Side-chain edits in a minibinder designed against a bacterial NlpC/P60 family protein

Target, an NlpC/P60 family protein: MQAVEGAKVDYKDDFSNVRPGDLLFFGEKKISHVAISLGGKDYIHQSGDVHINSFDPNTQNYNEKNHKKLKAVRRFF

Starting binder, 71 residues: MEIELSPKYKKKFRKVNRMFNDVFFDGNGGIFDKIERFLEKDDDDVKKLFKELKSPVKELKELVKEIKKSQ

Structure prediction before any mutation:
Amino acid sequence: MQAVEGAKVDYKDDFSNVRPGDLLFFGEKKISHVAISLGGKDYIHQSGDVHINSFDPNTQNYNEKNHKKLKAVRRFF
Amino acid sequence: MEIELSPKYKKKFRKVNRMFNDVFFDGNGGIFDKIERFLEKDDDDVKKLFKELKSPVKELKELVKEIKKSQ
Repeated sequence: MQAVEGAKVDYKDDFSNVRPGDLLFFGEKKISHVAISLGGKDYIHQSGDVHINSFDPNTQNYNEKNHKKLKAVRRFF
Repeated sequence: MEIELSPKYKKKFRKVNRMFNDVFFDGNGGIFDKIERFLEKDDDDVKKLFKELKSPVKELKELVKEIKKSQ
């Protein structure tokens, strides 16, 4: 049973529905940045160098700027 | 708390990331606007978008499998 490609993921506040490989789209007026989820609140992206960041504000790798800019999560597989 | 990603996986991620940026951010109009319209029933644009995403999605699947295996 397959999900529809590019399906919207309802990540809610706890990100429990976010799976490794989900795409994260960030922006203000327009989407300008993409990241790949590692599952839950953890994600990998490139901003200069490759970074692993988190949406959990209690972690050292929390990125508040990215968290406020998160606009969409999509699942392609 | 600490997630380590080897240089090998960082290199693979850079390749996959470039492929997605080429699809989503083509300079003159965001392909992402077409993704948002996907939820609004533009079937021809959706087919074209999925055709362009075929390769980057394949590479993404392989990268995710490798990262999971390394953890």

The site on the target was largely a hydrophobic surface of strands, including Leu23, Phe25, Val34, Ile36, Ile44, Val50 and Ile52, bordered by loop residues Ile31, Phe76 and Phe77 and by charged Glu5, Asp49 and Arg74. The binder had three helices. All structures and binding effects described here were computed, not measured. Each candidate was made from the working design, the best up to that point, and compared with it. Edits always refer to the binder.

Candidate 1. R14N+N17Y+F20W changed helix 1, where Arg14 formed a salt bridge with target Asp49, Asn17 hydrogen-bonded to target Gln46, and Phe20 lay against target Leu23. Predicted affinity worsened, and the edits were dropped. Tyr17 hydrogen-bonded to the target's Val34 backbone and Trp20 still met its Leu23, but short, neutral Asn14 lost the salt bridge, a plausible cost.

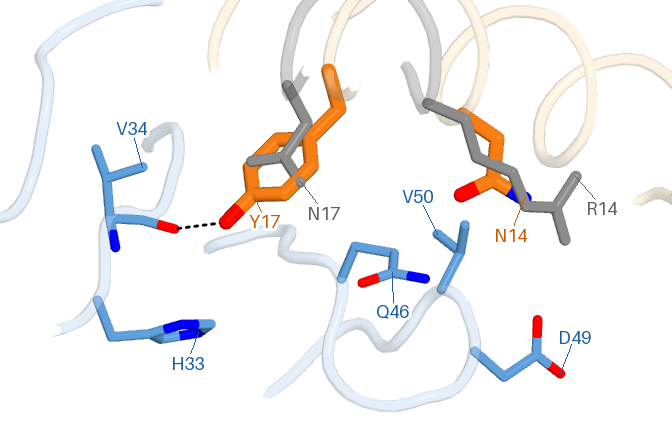
R14N and N17Y near target Val34, Gln46 and Asp49, with old side chains gray, new ones orange and target residues blue. These views use one predicted model apiece and draw its polar contacts as dashes; the description keeps to bonds found in a majority of the models.

Candidate 2. In F13T+F20L+V57A+K68Q, the original side chains contacted, respectively, the target's patch of Ile36, Ile44, His45, Gln46 and Val50, its Leu23, its Phe76 and Phe77, and its Pro20. The edits produced a computed loss in binding and were discarded. Thr13 reached only target Ile44 and Val50, and Ala57 only target Phe77, suggesting that smaller side chains left hydrophobic surface uncovered.

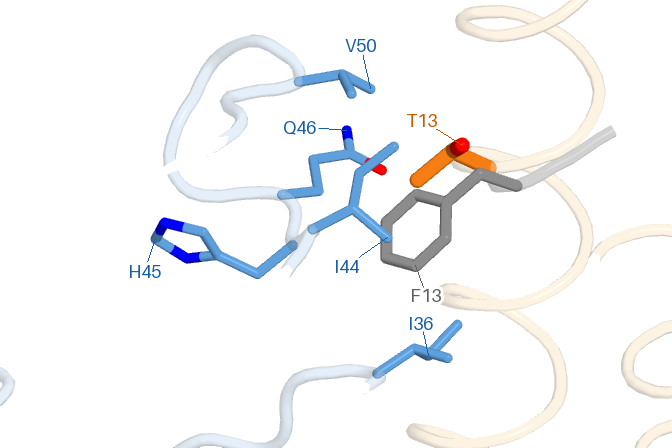
F13T beside target Ile36, Ile44 and Val50.

Candidate 3. F24L+F25R+I35L+F50R replaced Phe24 (against target Leu23 and Phe25), Phe25 (along target Ile31 to Val34), Ile35 (grazing target Arg74) and Phe50 (on target Glu5, Gly6 and Phe76). The variant was predicted to engage the target less strongly and was rejected. Arg50 paired with target Glu5, but Leu24 and Arg25 made no lasting contact. Exchanging the binder's Phe25 ring for a charge was probably costly.

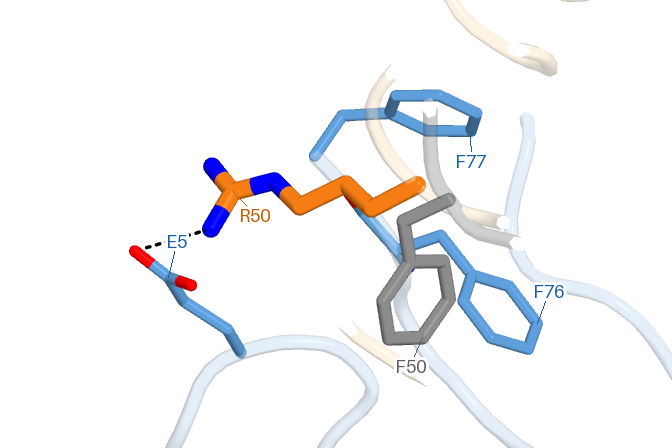
F50R near target Glu5 and Phe76, with the old binder laid onto the new pose.

Candidate 4. L5I+F20L+F24L altered loop residue Leu5, which touched target Ile44 and Ile52, and the helix 1 rings Phe20 and Phe24, both against target Leu23. The model made this a tighter partner, and it became the working design. Ile5 met target Val50 and Ile52, Leu20 retained target Leu23, and Leu24 met target Phe25 and Val34. Compact aliphatic groups may have fitted better, though no edit was isolated.

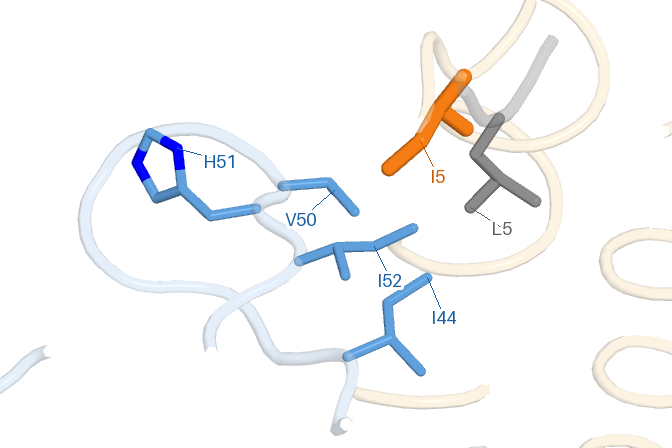
L5I among target Ile44, Val50 and Ile52.

Candidate 5. In F32Y+K54R+K61R, only Lys61 had been in steady contact, touching target Gly21 and hydrogen-bonding to the target's Phe76 backbone. The edits were predicted to leave binding about unchanged and were not kept. Arg54 gained a salt bridge with target Glu5, while Arg61 lost the backbone bond, so the effects may have cancelled.

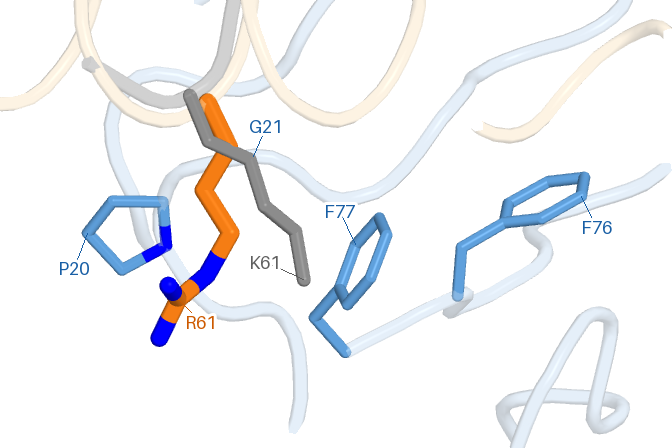
K61R near target Gly21, Phe76 and Phe77.

Candidate 6. L20H+F38L+L39P+L53H affected Leu20 (on target Leu23), Phe38 and Leu53 (both on target Phe76), and Leu39 (on target Phe25 and Ile31, its backbone bonded to target Arg74). The modelled complex was far less stable, and the edits were abandoned. The binder shifted, and its positions 38, 39 and 53 disengaged. Proline, lacking a backbone NH, may have distorted helix 2.

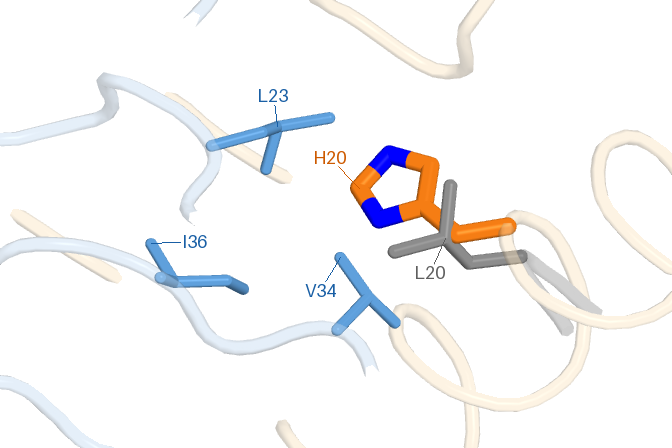
L20H near target Leu23, Val34 and Ile36.

Candidate 7. N17H+E40Q+K68S replaced Asn17 and Glu40, both marginal at the interface, and Lys68, which lay against target Pro20 and Leu38 and hydrogen-bonded to the latter's backbone. Predicted affinity fell sharply, so the working design stood. His17 bonded to the target's Val34 backbone, but Ser68 merely brushed its Leu38. Losing lysine's reach probably contributed, as may losing the binder's negative charge near target Arg74.

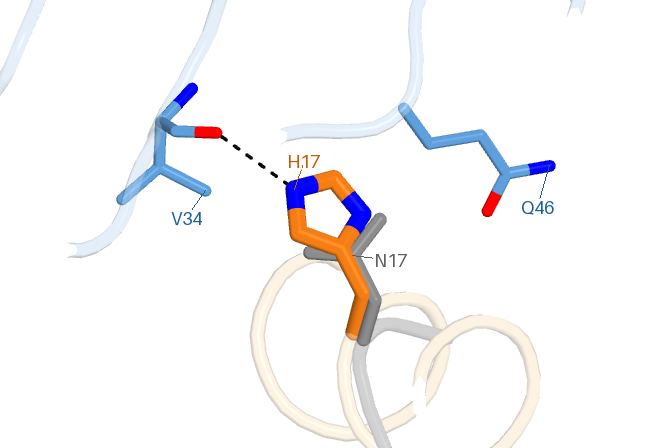
N17H beside target Val34 and Gln46.

Candidate 8. F25L+E36Q changed Phe25, which spanned target Ile31 to Val34, and Glu36, which hydrogen-bonded to the target's Ile31 backbone. The pair produced a large computed loss in binding and was discarded. Gln36 preserved the bond, whereas Leu25 lost steady contact. This suggested that the binder needed a broad ring at position 25, hydrophobicity alone being insufficient.

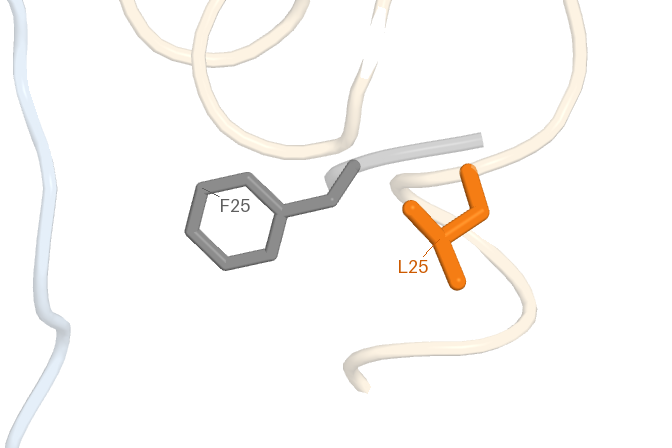
F25L, with the old binder laid onto the new pose and no target residue close enough to be drawn.

Candidate 9. K10Q+F13Y+E36Y altered Lys10 (salt-bridged to target Asp49), Phe13 (on the target's Ile36 and Ile44 patch) and Glu36 (bonded to the target's Ile31 backbone). The variant was predicted to bind far less strongly and was rejected. Gln10 and Tyr13 hydrogen-bonded to the backbones of target Val50 and Ile44, respectively. These bonds seemingly failed to repay the loss of the salt bridge and the Ile31 bond, or the burial of a hydroxyl.

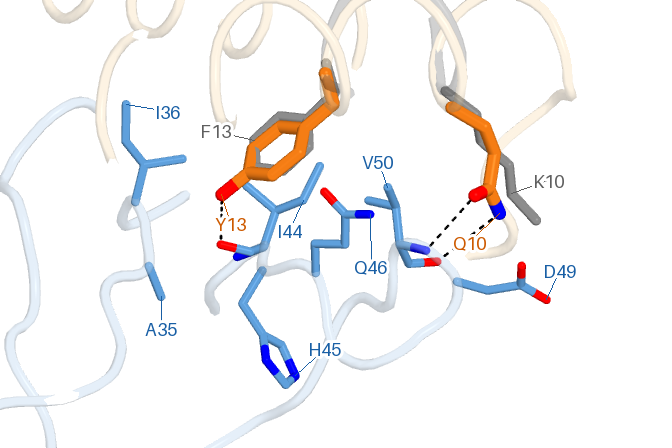
F13Y and K10Q near target Ile44, Asp49 and Val50.

Candidate 10. L53A+K54R changed neighbors in helix 3, where Leu53 touched target Phe76 and Lys54 had no steady partner. The model made this a tighter partner, and both edits entered the working design. Ala53 still met target Phe76, while Arg54 paired with target Glu5 and lay against target Phe77. Because K54R had brought no net gain in candidate 5, the smaller neighbor or the retention of binder Lys61 may have mattered.

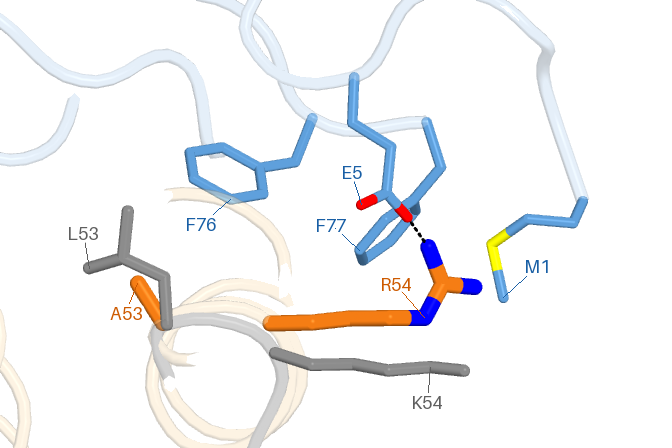
K54R and L53A near target Glu5, Phe76 and Phe77.

Candidate 11. N21L+D42Y+F50I+K51R replaced Asn21 (grazing target Val34), Asp42 (salt-bridged to target Arg74), Phe50 (on target Gly6, Arg74 and Phe76) and the unengaged Lys51. The edits were predicted to weaken binding greatly and were dropped. Ile50 retained only target Phe76, and the salt bridges from binder positions 42 and 54 vanished, probably outweighing the closer contact of Leu21 with target Val34.

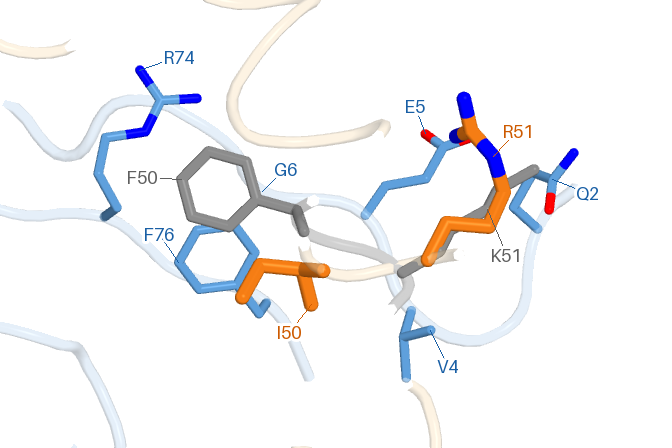
F50I and K51R near target Glu5, Arg74 and Phe76.

Candidate 12. L24F+L60F enlarged Leu24, which met target Phe25 and Val34, and Leu60, which met target Ile36. The modelled complex was less stable, and neither edit was kept. Phe24 traded target Val34 for Leu23, and Phe60 additionally reached target Gly21 and Ile44. Binder Arg54 and Lys61 no longer rested on target Phe77, so the bulk may have unseated helix 3.

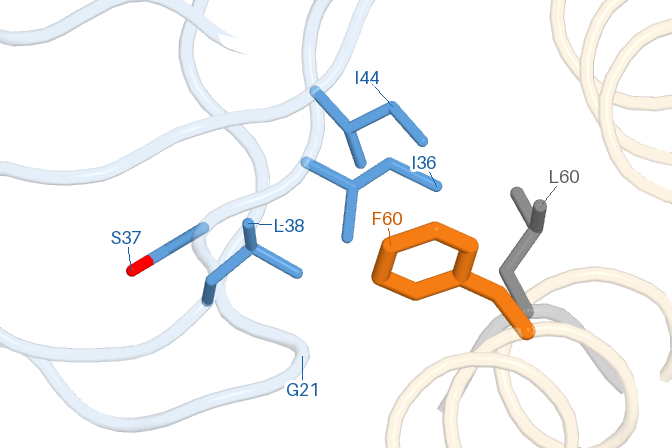
L60F near target Gly21, Ile36 and Ile44.

Candidate 13. K10M+L24W replaced Lys10, the partner of target Asp49, and Leu24, which lay against target Phe25 and Val34. Predicted affinity worsened greatly, and the pair was discarded. The binder could not be placed reliably, leaving its contacts unknown. The missing charge and the oversized indole were both plausible causes.

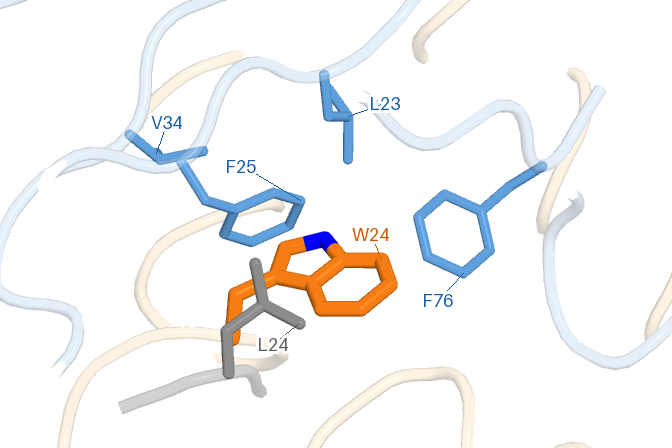
L24W with target Leu23, Phe25 and Val34.

Candidate 14. F50Y+L60R changed Phe50, on target Gly6, Arg74 and Phe76, and Leu60, on target Ile36. The edits produced a large computed loss in binding and were rejected. The binder moved: Tyr50 bonded to the target's Phe76 backbone, Arg60 left target Ile36 for Leu38, and the salt bridge to target Glu5 broke. A charge probably suited the hydrophobic Ile36 surface poorly.

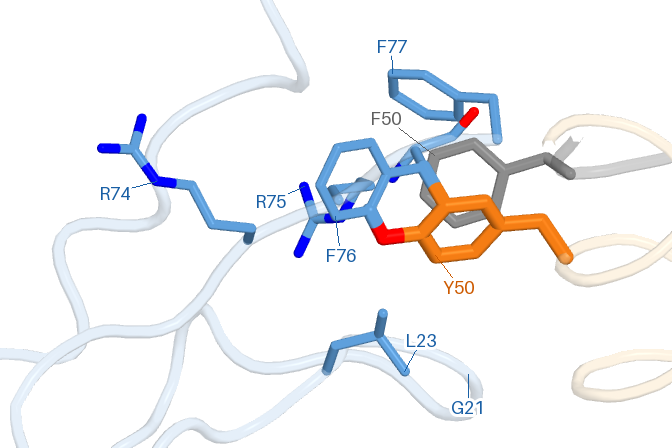
F50Y near target Phe76 and Phe77, with the old binder laid onto the new pose.

Candidate 15. E2I+L39F replaced Glu2, hydrogen-bonded to target His51, and Leu39, against target Phe25 and Arg74. The variant was predicted to bind about as strongly as the working design, which was retained. Ile2 lost the bond and Phe39 met only target Ala72, apparently exchanging contacts without net benefit.

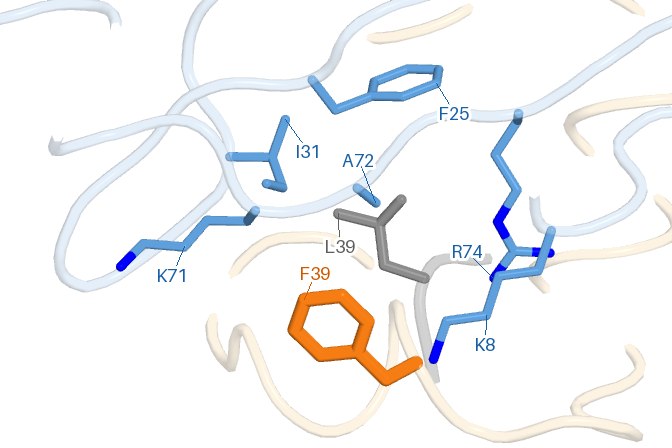
L39F near target Phe25, Ala72 and Arg74.

Candidate 16. F32Y+L39F+F50R+K65L altered Phe32 (grazing target Ile31), Leu39 (on target Phe25 and Arg74), Phe50 (on target Gly6, Arg74 and Phe76) and the unengaged Lys65. The model made this a tighter partner, and it became the working design. Phe39 now covered target Gly6, Phe25, Arg74 and Phe76, while Arg50 made only glancing contacts. Leu65 reached target Pro20, and binder Glu40 paired with target Arg74. The new ring may have taken the space vacated by binder Phe50, which would explain its different behavior in candidate 15.

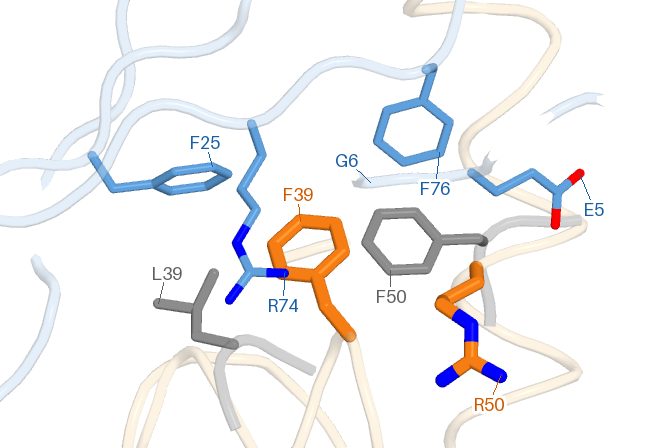
L39F and F50R near target Gly6, Phe25, Arg74 and Phe76, with the old binder laid onto the new pose.

Candidate 17. K10W+F39Y+L60I+K61H replaced Lys10 (paired with target Asp49), Phe39 (between target Phe25 and Phe76), Leu60 (on target Ile36) and Lys61 (bonded to the target's Phe77 backbone). The edits were predicted to weaken binding greatly and were dropped. No dependable binding geometry emerged, so the cause could not be assigned, although the Asp49 charge partner had again been removed.

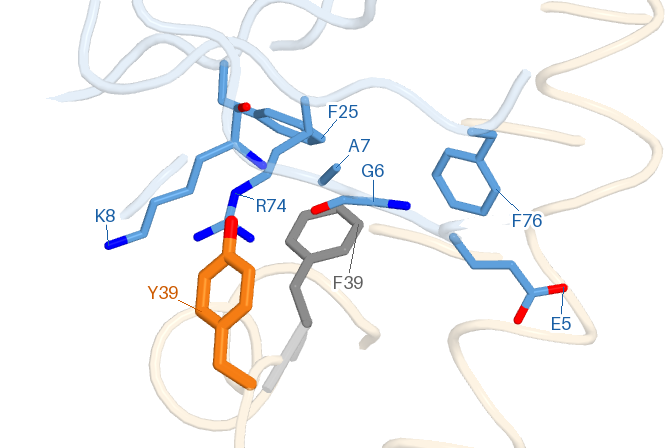
F39Y near target Gly6, Phe25 and Phe76, with the variant laid onto the earlier design's pose.

Candidate 18. Y32M+D33S+Q71R changed loop residues Tyr32 and Asp33, which skimmed target Lys30 and its neighbors, and the unengaged Gln71. The modelled complex was less stable, and the edits were discarded. Met32 met target Ile31, but binder Ile31 lost target Phe25 and binder Ile35 lost target Ala72. Removing an acid near the target's lysines may also have contributed.

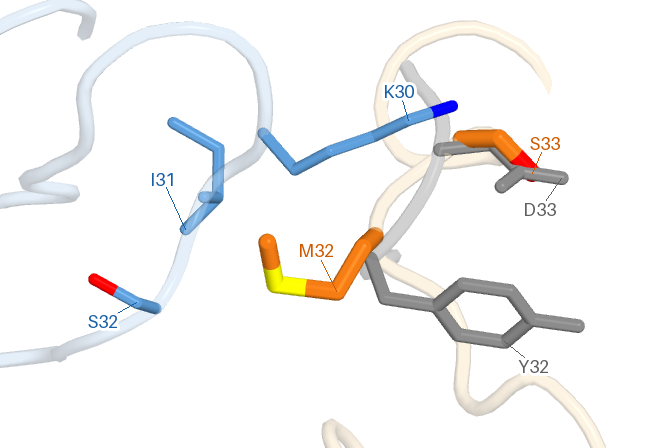
Y32M and D33S near target Lys30 and Ile31.

Candidate 19. N17L+I35L+K61R replaced Asn17 (near target Val34 and Gln46), Ile35 (on target Phe25 and Ala72) and Lys61 (bonded to the target's Phe77 backbone). Predicted affinity worsened, and the edits were not kept. Arg61 lost the bond, and Leu35 traded target Ala72 for Ile31. Leu17 reached target His45 while binder Phe13 lost target Ile36, His45 and Gln46, suggesting that the leucine displaced the ring.

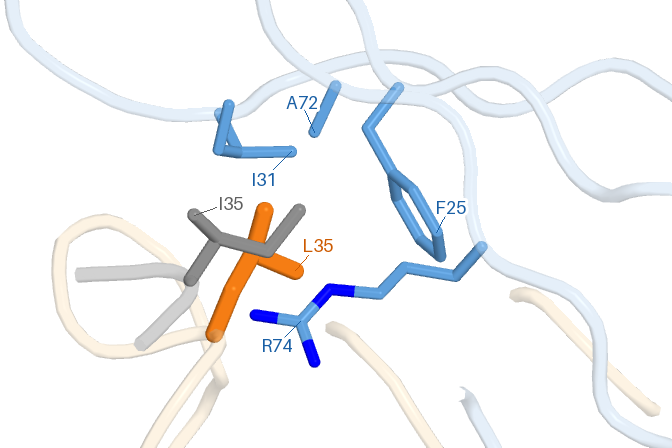
I35L near target Phe25, Ile31 and Ala72.

The best design overall was candidate 16, carrying L5I+F20L+F24L+F32Y+L39F+F50R+L53A+K54R+K65L. Its interface was modelled confidently, and its predicted binding was far better than that of the starting binder.

Final binder: MEIEISPKYKKKFRKVNRMLNDVLFDGNGGIYDKIERFFEKDDDDVKKLRKEARSPVKELKELVLEIKKSQ

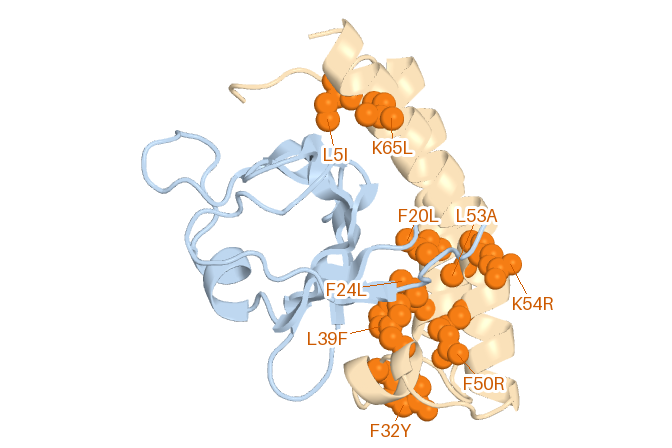
The final complex, with the target pale blue, the binder pale orange and side chains differing from the start as orange spheres.

Because edits were always combined, preferences at single positions remained inferences. The predictions favored phenylalanine at binder position 13, over target Ile36 and Ile44, and at position 25, along target Ile31 to His33. They also favored it at position 39, between target Phe25 and Phe76, when accompanied by the other edits of candidate 16, notably F50R. Medium-sized aliphatic groups suited the binder's Ile5, Leu24, Ile35 and Leu60, while its Ala53 and Val57 covered target Phe76.

Around this core, the predictions favored positive binder residues Lys10 and Arg14 at target Asp49 and Arg54 at target Glu5, an acid facing target Arg74, and binder Lys61 and Lys68 bonded to the target's backbone. They disfavored removing the binder's Lys10 charge, replacing its Phe13 or Phe25, enlarging its positions 17, 24 or 60, and placing proline in helix 2. New backbone hydrogen bonds were not enough when established salt bridges or hydrophobic contacts were lost.